# A nanobody against a mycobacterial DUF732 protein

The surface this nanobody covered was a patch of helices and loops, mixing charged side chains with exposed hydrophobic ones, on a DUF732 domain-containing protein from Mycobacteriaceae.

Target: MKVMGAGFAALGGILFAFAPAANAETIDELLVDSPFARERPIVSGLKDQGYGYLDYEIVNMAWDRTCWLFGGAHGASEIAVNDAKRELADLRFTPAEADAIIGIALDVHGQRGIESCP

Starting nanobody: QVQLVESGGGSVQAGGSLRLSCAASGSTEIFYYMGWYRQAPGKQRELVAAIKLNGYAEYADFVKGRFTISRDNAKNTVYLQMNSLKPEDTAVYYCKAFGAGITGASKFYRYWGQGTQVTVSS

Backbone model:
């Protein structure tokens, strides 16, 4: 079975069929194919919580944005958390998925002096 | 309409260097993530390196230290400098780009290049 691209159905479905099935690579697929990603808190955390089905590239973008919000002048304040929730909803994460991402980001941010979320 | 065009592949002796380029044409998209994958005969495709819009780079363990990924956002181009090449680096190398649509983050775009052959002789 071929994986069709989201949103824009290829006319006849053949254009994206040249890309391997990992075109929409999930976290679970990434851990098999790219062991360096195991060390990232967002990857291991989402896998452990049962969210390995999420698309890695979308998760990676969401992670960068959430961690950027928490690294600002307000830190991981209620304002930054609410902003992250809004942005993750805009990215079509369910509330449960968004809460998982935010929770992992809060855990990573929780030490003063940790600057980036790898 | 968007095309990723790889260049810089070819044949080299072990220990040599190559520089791959991938230019995105026909795009007004912001690419949050650009990268290189490779596939050797009889093997699964694997991530080699990827670089975010802000310049943060990720590398597979097998190429760390030998390859350097970079991007030129003004040219919408990603590069892979490949040094100290080994015969096991022989593969077709594919460029990939990922981004969100101008009108909102709810529409995502993924593009693949056609691939460029890299052959490293022992």

Numbering runs sequentially along each chain and follows no antibody scheme. Every structure and binding verdict here came from computation, with no experiment behind it. Each candidate was built from the best design so far and compared with it, and substitutions were kept only if it came out ahead.

## The helix around target Glu57 and Met61

We began with Y33T in CDR1 and F98S in CDR3. The binder's Tyr33 had rested against target Glu57, and its Phe98 against Glu57, Ile58 and Met61. This candidate ranked worse and could not be placed reliably on the target. Trading both rings for small polar groups probably left too little to cover the helix.

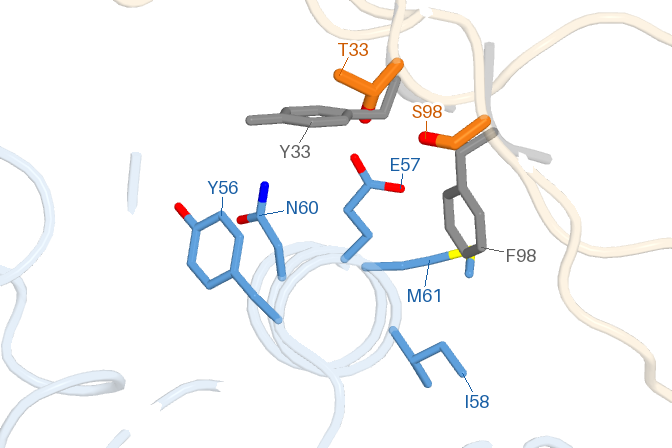
Y33T and F98S near target Glu57, Ile58 and Met61, with old side chains gray, new ones orange and target residues blue. Here and below, any dashes link polar atoms that lie close in one sampled model; a bond that most other predictions lack is treated as absent in the text.

Next came Y32M, replacing a CDR1 tyrosine that lay against target Met61. Predicted affinity was lower, and the binding position became uncertain. A flexible methionine may be a poor stand-in for a broad, rigid ring, even beside a hydrophobic partner.

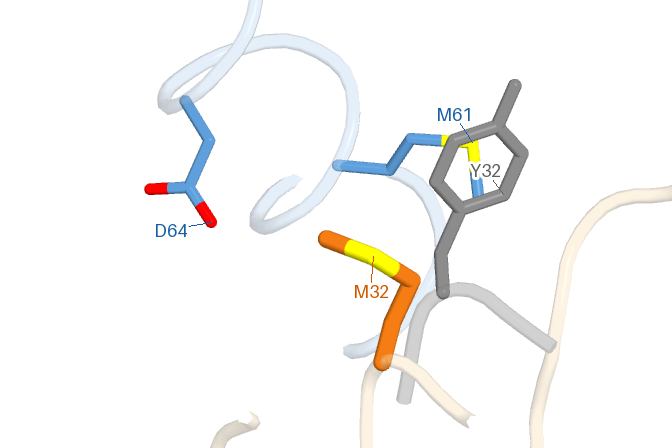
Y32M with target Met61 and Asp64.

Y33F was then paired with R110Q. The binder's Tyr33 had touched target Glu57, while Arg110 in CDR3 had formed salt bridges with Asp55 and Glu57. The pair was inferior by the score, with no dependable structure. Losing the positive charge was a plausible cause, though the missing hydroxyl could also have mattered.

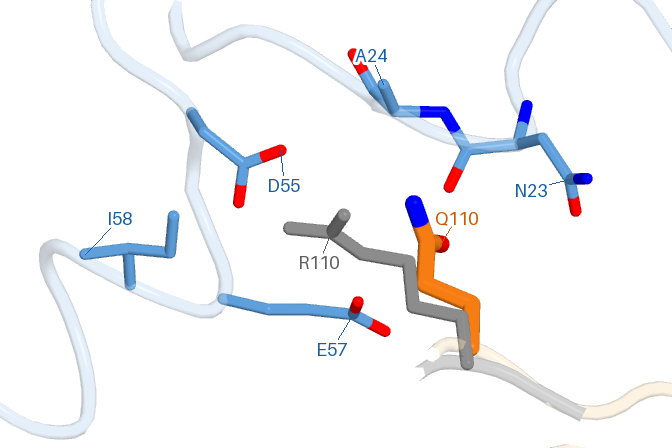
R110Q laid onto the earlier pose, near target Asp55 and Glu57.

F98H and R110N changed both the ring over target Ile58 and Met61 and the arginine bridging to Asp55 and Glu57. The candidate was predicted to bind worse, and its placement was unclear. Histidine is more polar than phenylalanine, and asparagine cannot form a salt bridge, so either could have been responsible.

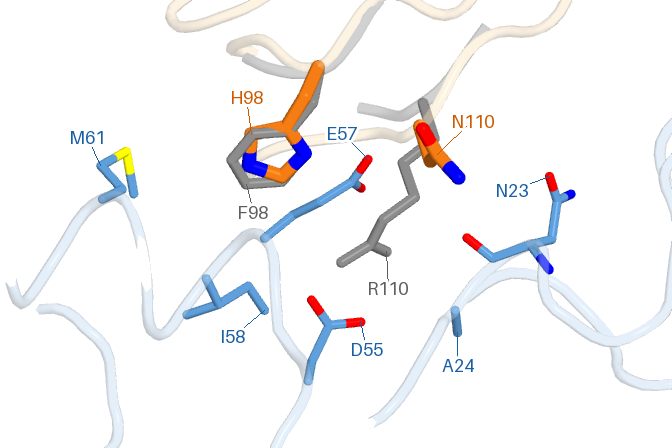
F98H and R110N laid onto the earlier pose, near target Asp55, Glu57, Ile58 and Met61.

K52Y came with F98Y, at that same ring. The binder's Lys52, in CDR2, had hydrogen-bonded to target Asn60 and paired with Asp64, while sitting near the like charge of Arg40. This combination ranked worse and gave no trustworthy complex. It may have suffered from the lost salt bridge or from a hydroxyl added over hydrophobic surface.

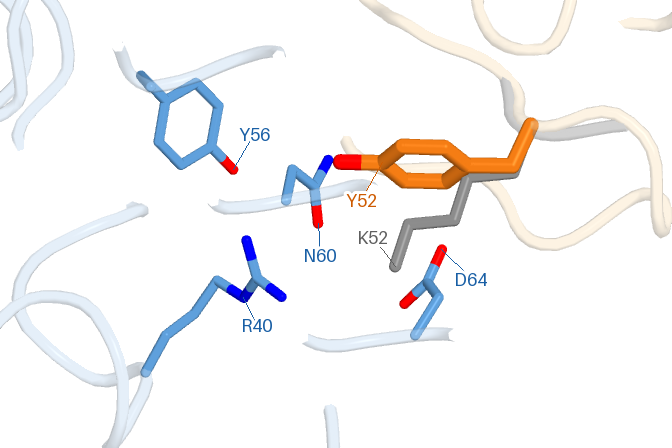
K52Y laid onto the earlier pose, near target Arg40, Asn60 and Asp64.

## The helix and its flanking loops

Y32N replaced the binder's ring against target Met61, and Y59F altered a CDR2 tyrosine that only grazed Phe36. Predicted affinity fell, and the docking was uncertain. Together with Y32M, this suggested that position 32 benefited from its ring, although Y59F was never tested alone.

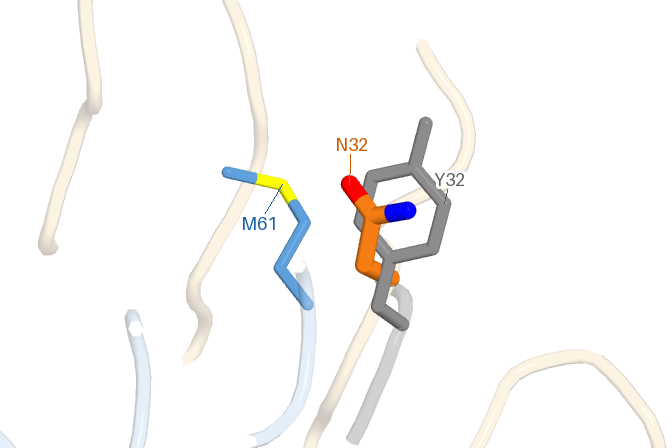
Y32N beside target Met61.

R110I changed only the arginine that paired with target Asp55 and Glu57. It was predicted to bind worse, without a reliable pose. Isoleucine offers carboxylates neither charge nor hydrogen bonds, and all the neutral replacements here were consistent with a need for positive charge.

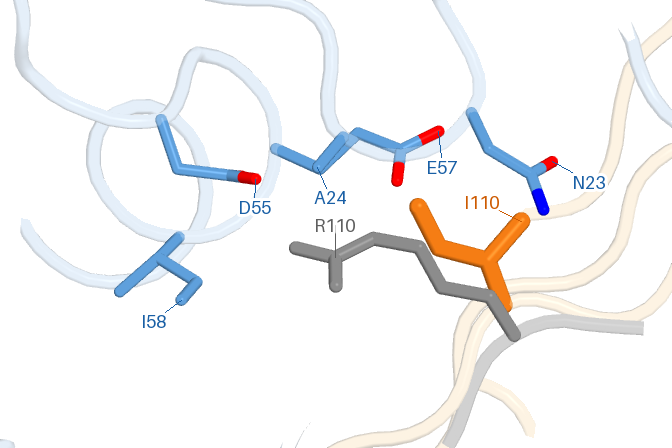
R110I laid onto the earlier pose, near target Asp55 and Glu57.

E58L was combined with F98N, at the ring on the target helix. The binder's Glu58, in CDR2, had leaned on target Phe36, paired with Arg40 and hydrogen-bonded to Tyr56. The result was inferior by the score, and its geometry was unresolved. Swapping a charged group for a hydrocarbon and a hydrocarbon for an amide probably mismatched one or both sites.

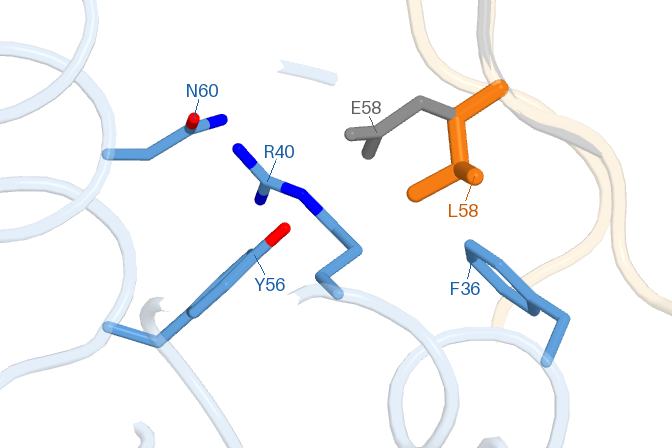
E58L laid onto the earlier pose, near target Phe36, Arg40 and Tyr56.

F98L and F108Y changed neighboring CDR3 rings. Both had contacted target Ile58 and Met61, with the binder's Phe108 also reaching Leu91. The candidate ranked worse and had no clear binding position. Such conservative changes hinted at a patch sensitive to shape or polarity, but their effects could not be separated.

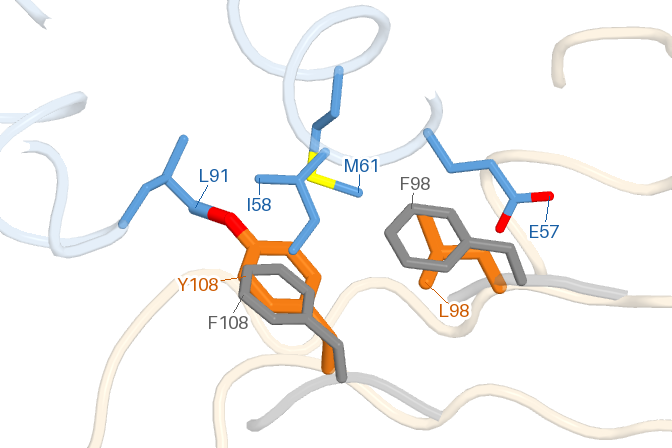
F98L and F108Y with target Glu57, Ile58, Met61 and Leu91.

F98D arrived with S106G, also in CDR3. The binder's Phe98 had covered target Glu57, Ile58 and Met61, and Ser106 had touched Arg92. Predicted affinity was lower, with no credible pose. Aspartate would put a negative charge beside Glu57 and hydrophobic side chains, while glycine might loosen the loop.

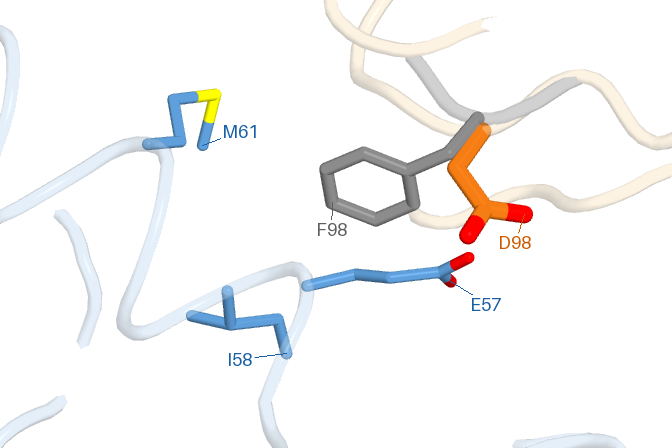
F98D laid onto the earlier pose, near target Glu57, Ile58 and Met61.

## Target Glu57, Asn60 and Asp64

Still on the starting nanobody, Y33R replaced the ring against target Glu57, and K52N replaced the lysine bonded to Asn60 and Asp64. This candidate was predicted to bind better and became the best design so far. The binder shifted: its Arg33 formed a salt bridge with Glu57, its Ala100 gained contact with Met61, and its Asn52 only brushed Asn60 and Asp64. The new charge pair was the likely benefit, though this comparison did not isolate it.

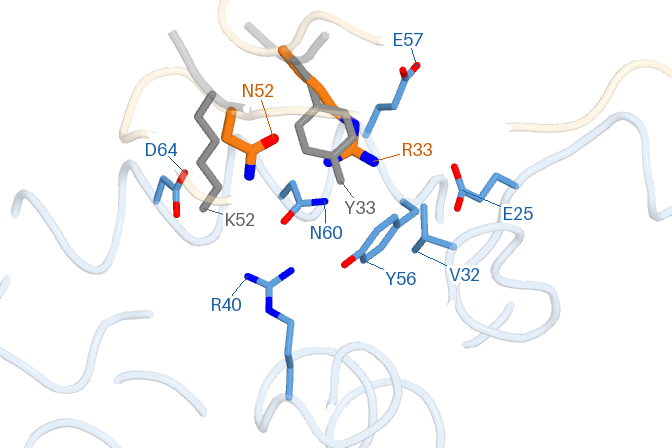
Y33R and K52N with target Tyr56, Glu57, Asn60 and Asp64.

## CDR3 and the target around Leu91

G101V and S106V followed. The binder's Gly101 had no consistent partner, and Ser106 now only skimmed target Asp90 and Arg92. The pair was superior by the score, and both were kept. Val106 settled against Leu91 and Arg92, plausibly adding hydrophobic contact. Val101 still lacked a stable partner, so the contacts revealed no role for it.

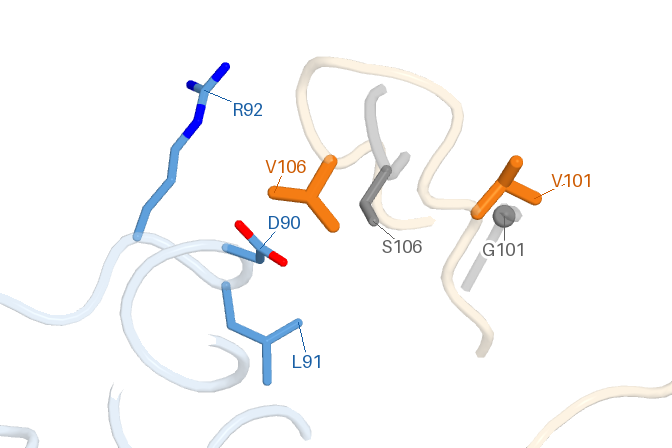
G101V and S106V with target Asp90, Leu91 and Arg92.

In the same loop came I102R and A105G, where the isoleucine had lightly touched target Leu91 and the alanine had just reached Arg92. Predicted affinity was higher, and both were carried forward. The pose shifted, with the binder's Arg102 forming a salt bridge to Asp90 while Gly105 stayed marginal. Charge pairing probably helped, though glycine's flexibility may have contributed.

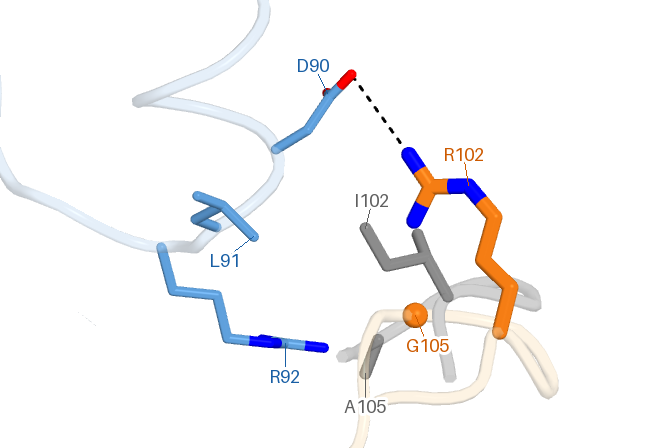
I102R and A105G with target Asp90, Leu91 and Arg92.

## CDR2 and the target from Phe36 to Asp64

A50V and Y56G both lay in CDR2. The binder's Ala50 had sat against target Phe36, and its Tyr56 against Arg38 and Pro118. This candidate ranked far worse. Neither new residue held a contact, and the binder moved, losing salt bridges from its Glu58 to target Arg38 and its Asp61 to Arg40, along with Lys96's packing against Glu57. Removing the ring or crowding the alanine's site may have unseated this whole side.

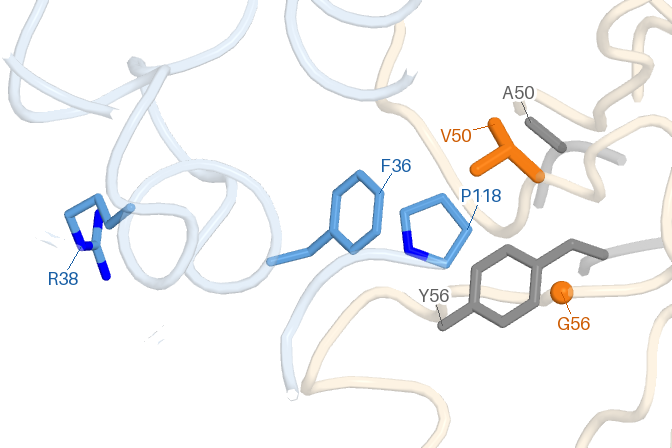
A50V and Y56G with target Phe36, Arg38 and Pro118.

R33S was paired with N52F. By now the binder's Arg33 bridged to target Glu39 and Glu57, hydrogen-bonded to Tyr56 and touched Asn60, whereas Asn52 had no lasting contact. The candidate was predicted to bind worse. In a different pose, Phe52 lay against target Tyr56 and Asn60, but Ser33 scarcely reached Glu57. The added ring apparently could not offset the lost arginine network.

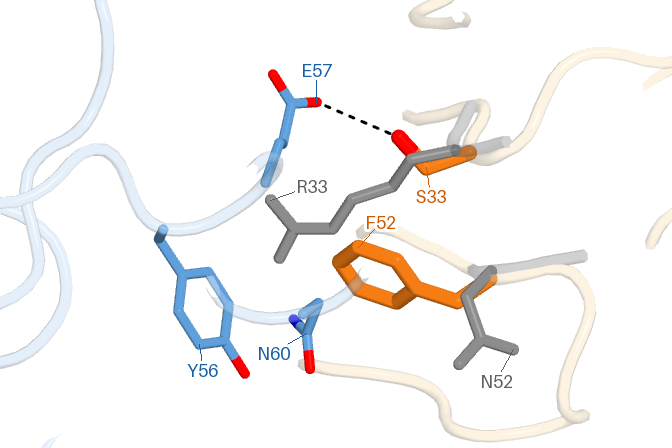
R33S and N52F near target Tyr56, Glu57 and Asn60, with the old binder laid onto the new pose.

N52K returned that unengaged asparagine to the original lysine. Predicted affinity rose, and the substitution was kept. The binder's Lys52 regained its hydrogen bond to target Asn60 and salt bridge to Asp64, which seemed to outweigh the nearby positive charge of Arg38. This also suggested that Y33R had driven the earlier gain, despite K52N.

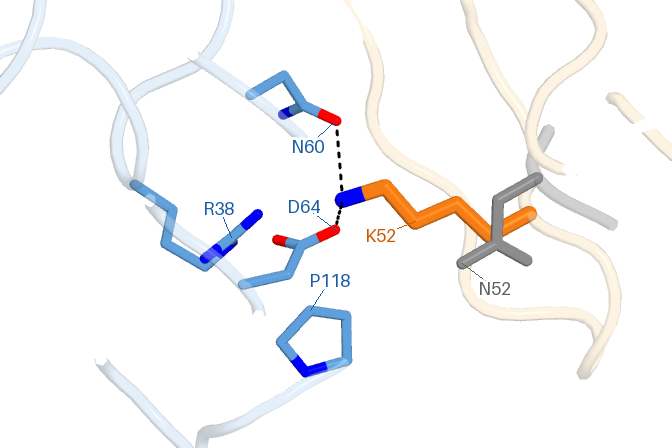
N52K with target Arg38, Asn60 and Asp64.

## The whole interface

That candidate was the best overall. It carried Y33R, G101V, I102R, A105G and S106V, ranked far better than the start, and had a confidently predicted interface.

Final nanobody: QVQLVESGGGSVQAGGSLRLSCAASGSTEIFYRMGWYRQAPGKQRELVAAIKLNGYAEYADFVKGRFTISRDNAKNTVYLQMNSLKPEDTAVYYCKAFGAVRTGGVKFYRYWGQGTQVTVSS

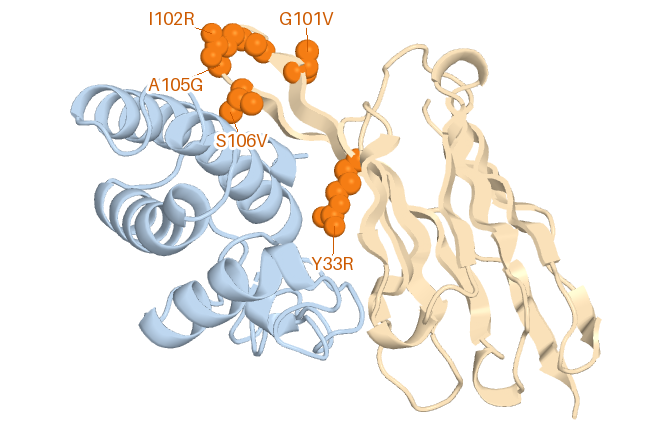
The final complex, with the target pale blue, the binder pale orange and side chains differing from the start as orange spheres.

The predictions favored long, positive binder side chains facing the target's acids: Arg33 at Glu39 and Glu57, Lys52 at Asp64, Arg102 at Asp90, and Arg110 at Glu25 and Asp55. The binder's Lys96, never varied, joined them at Glu25 and Glu57. Charges reversed on the other flank, where its Glu58 and Asp61 met target Arg38 and Arg40.

They also favored keeping the binder's rings at Tyr32, Phe98 and Phe108 over the patch formed by target Ile58, Met61 and Leu91, with a compact hydrophobic residue at 106. Near target Phe36 and Arg38, the preferred binder pair was a small Ala50 and an aromatic Tyr56. Much of this evidence came from paired substitutions, but it argued against neutralizing the salt-bridging residues, shrinking the rings, or adding polar groups over the hydrophobic patch.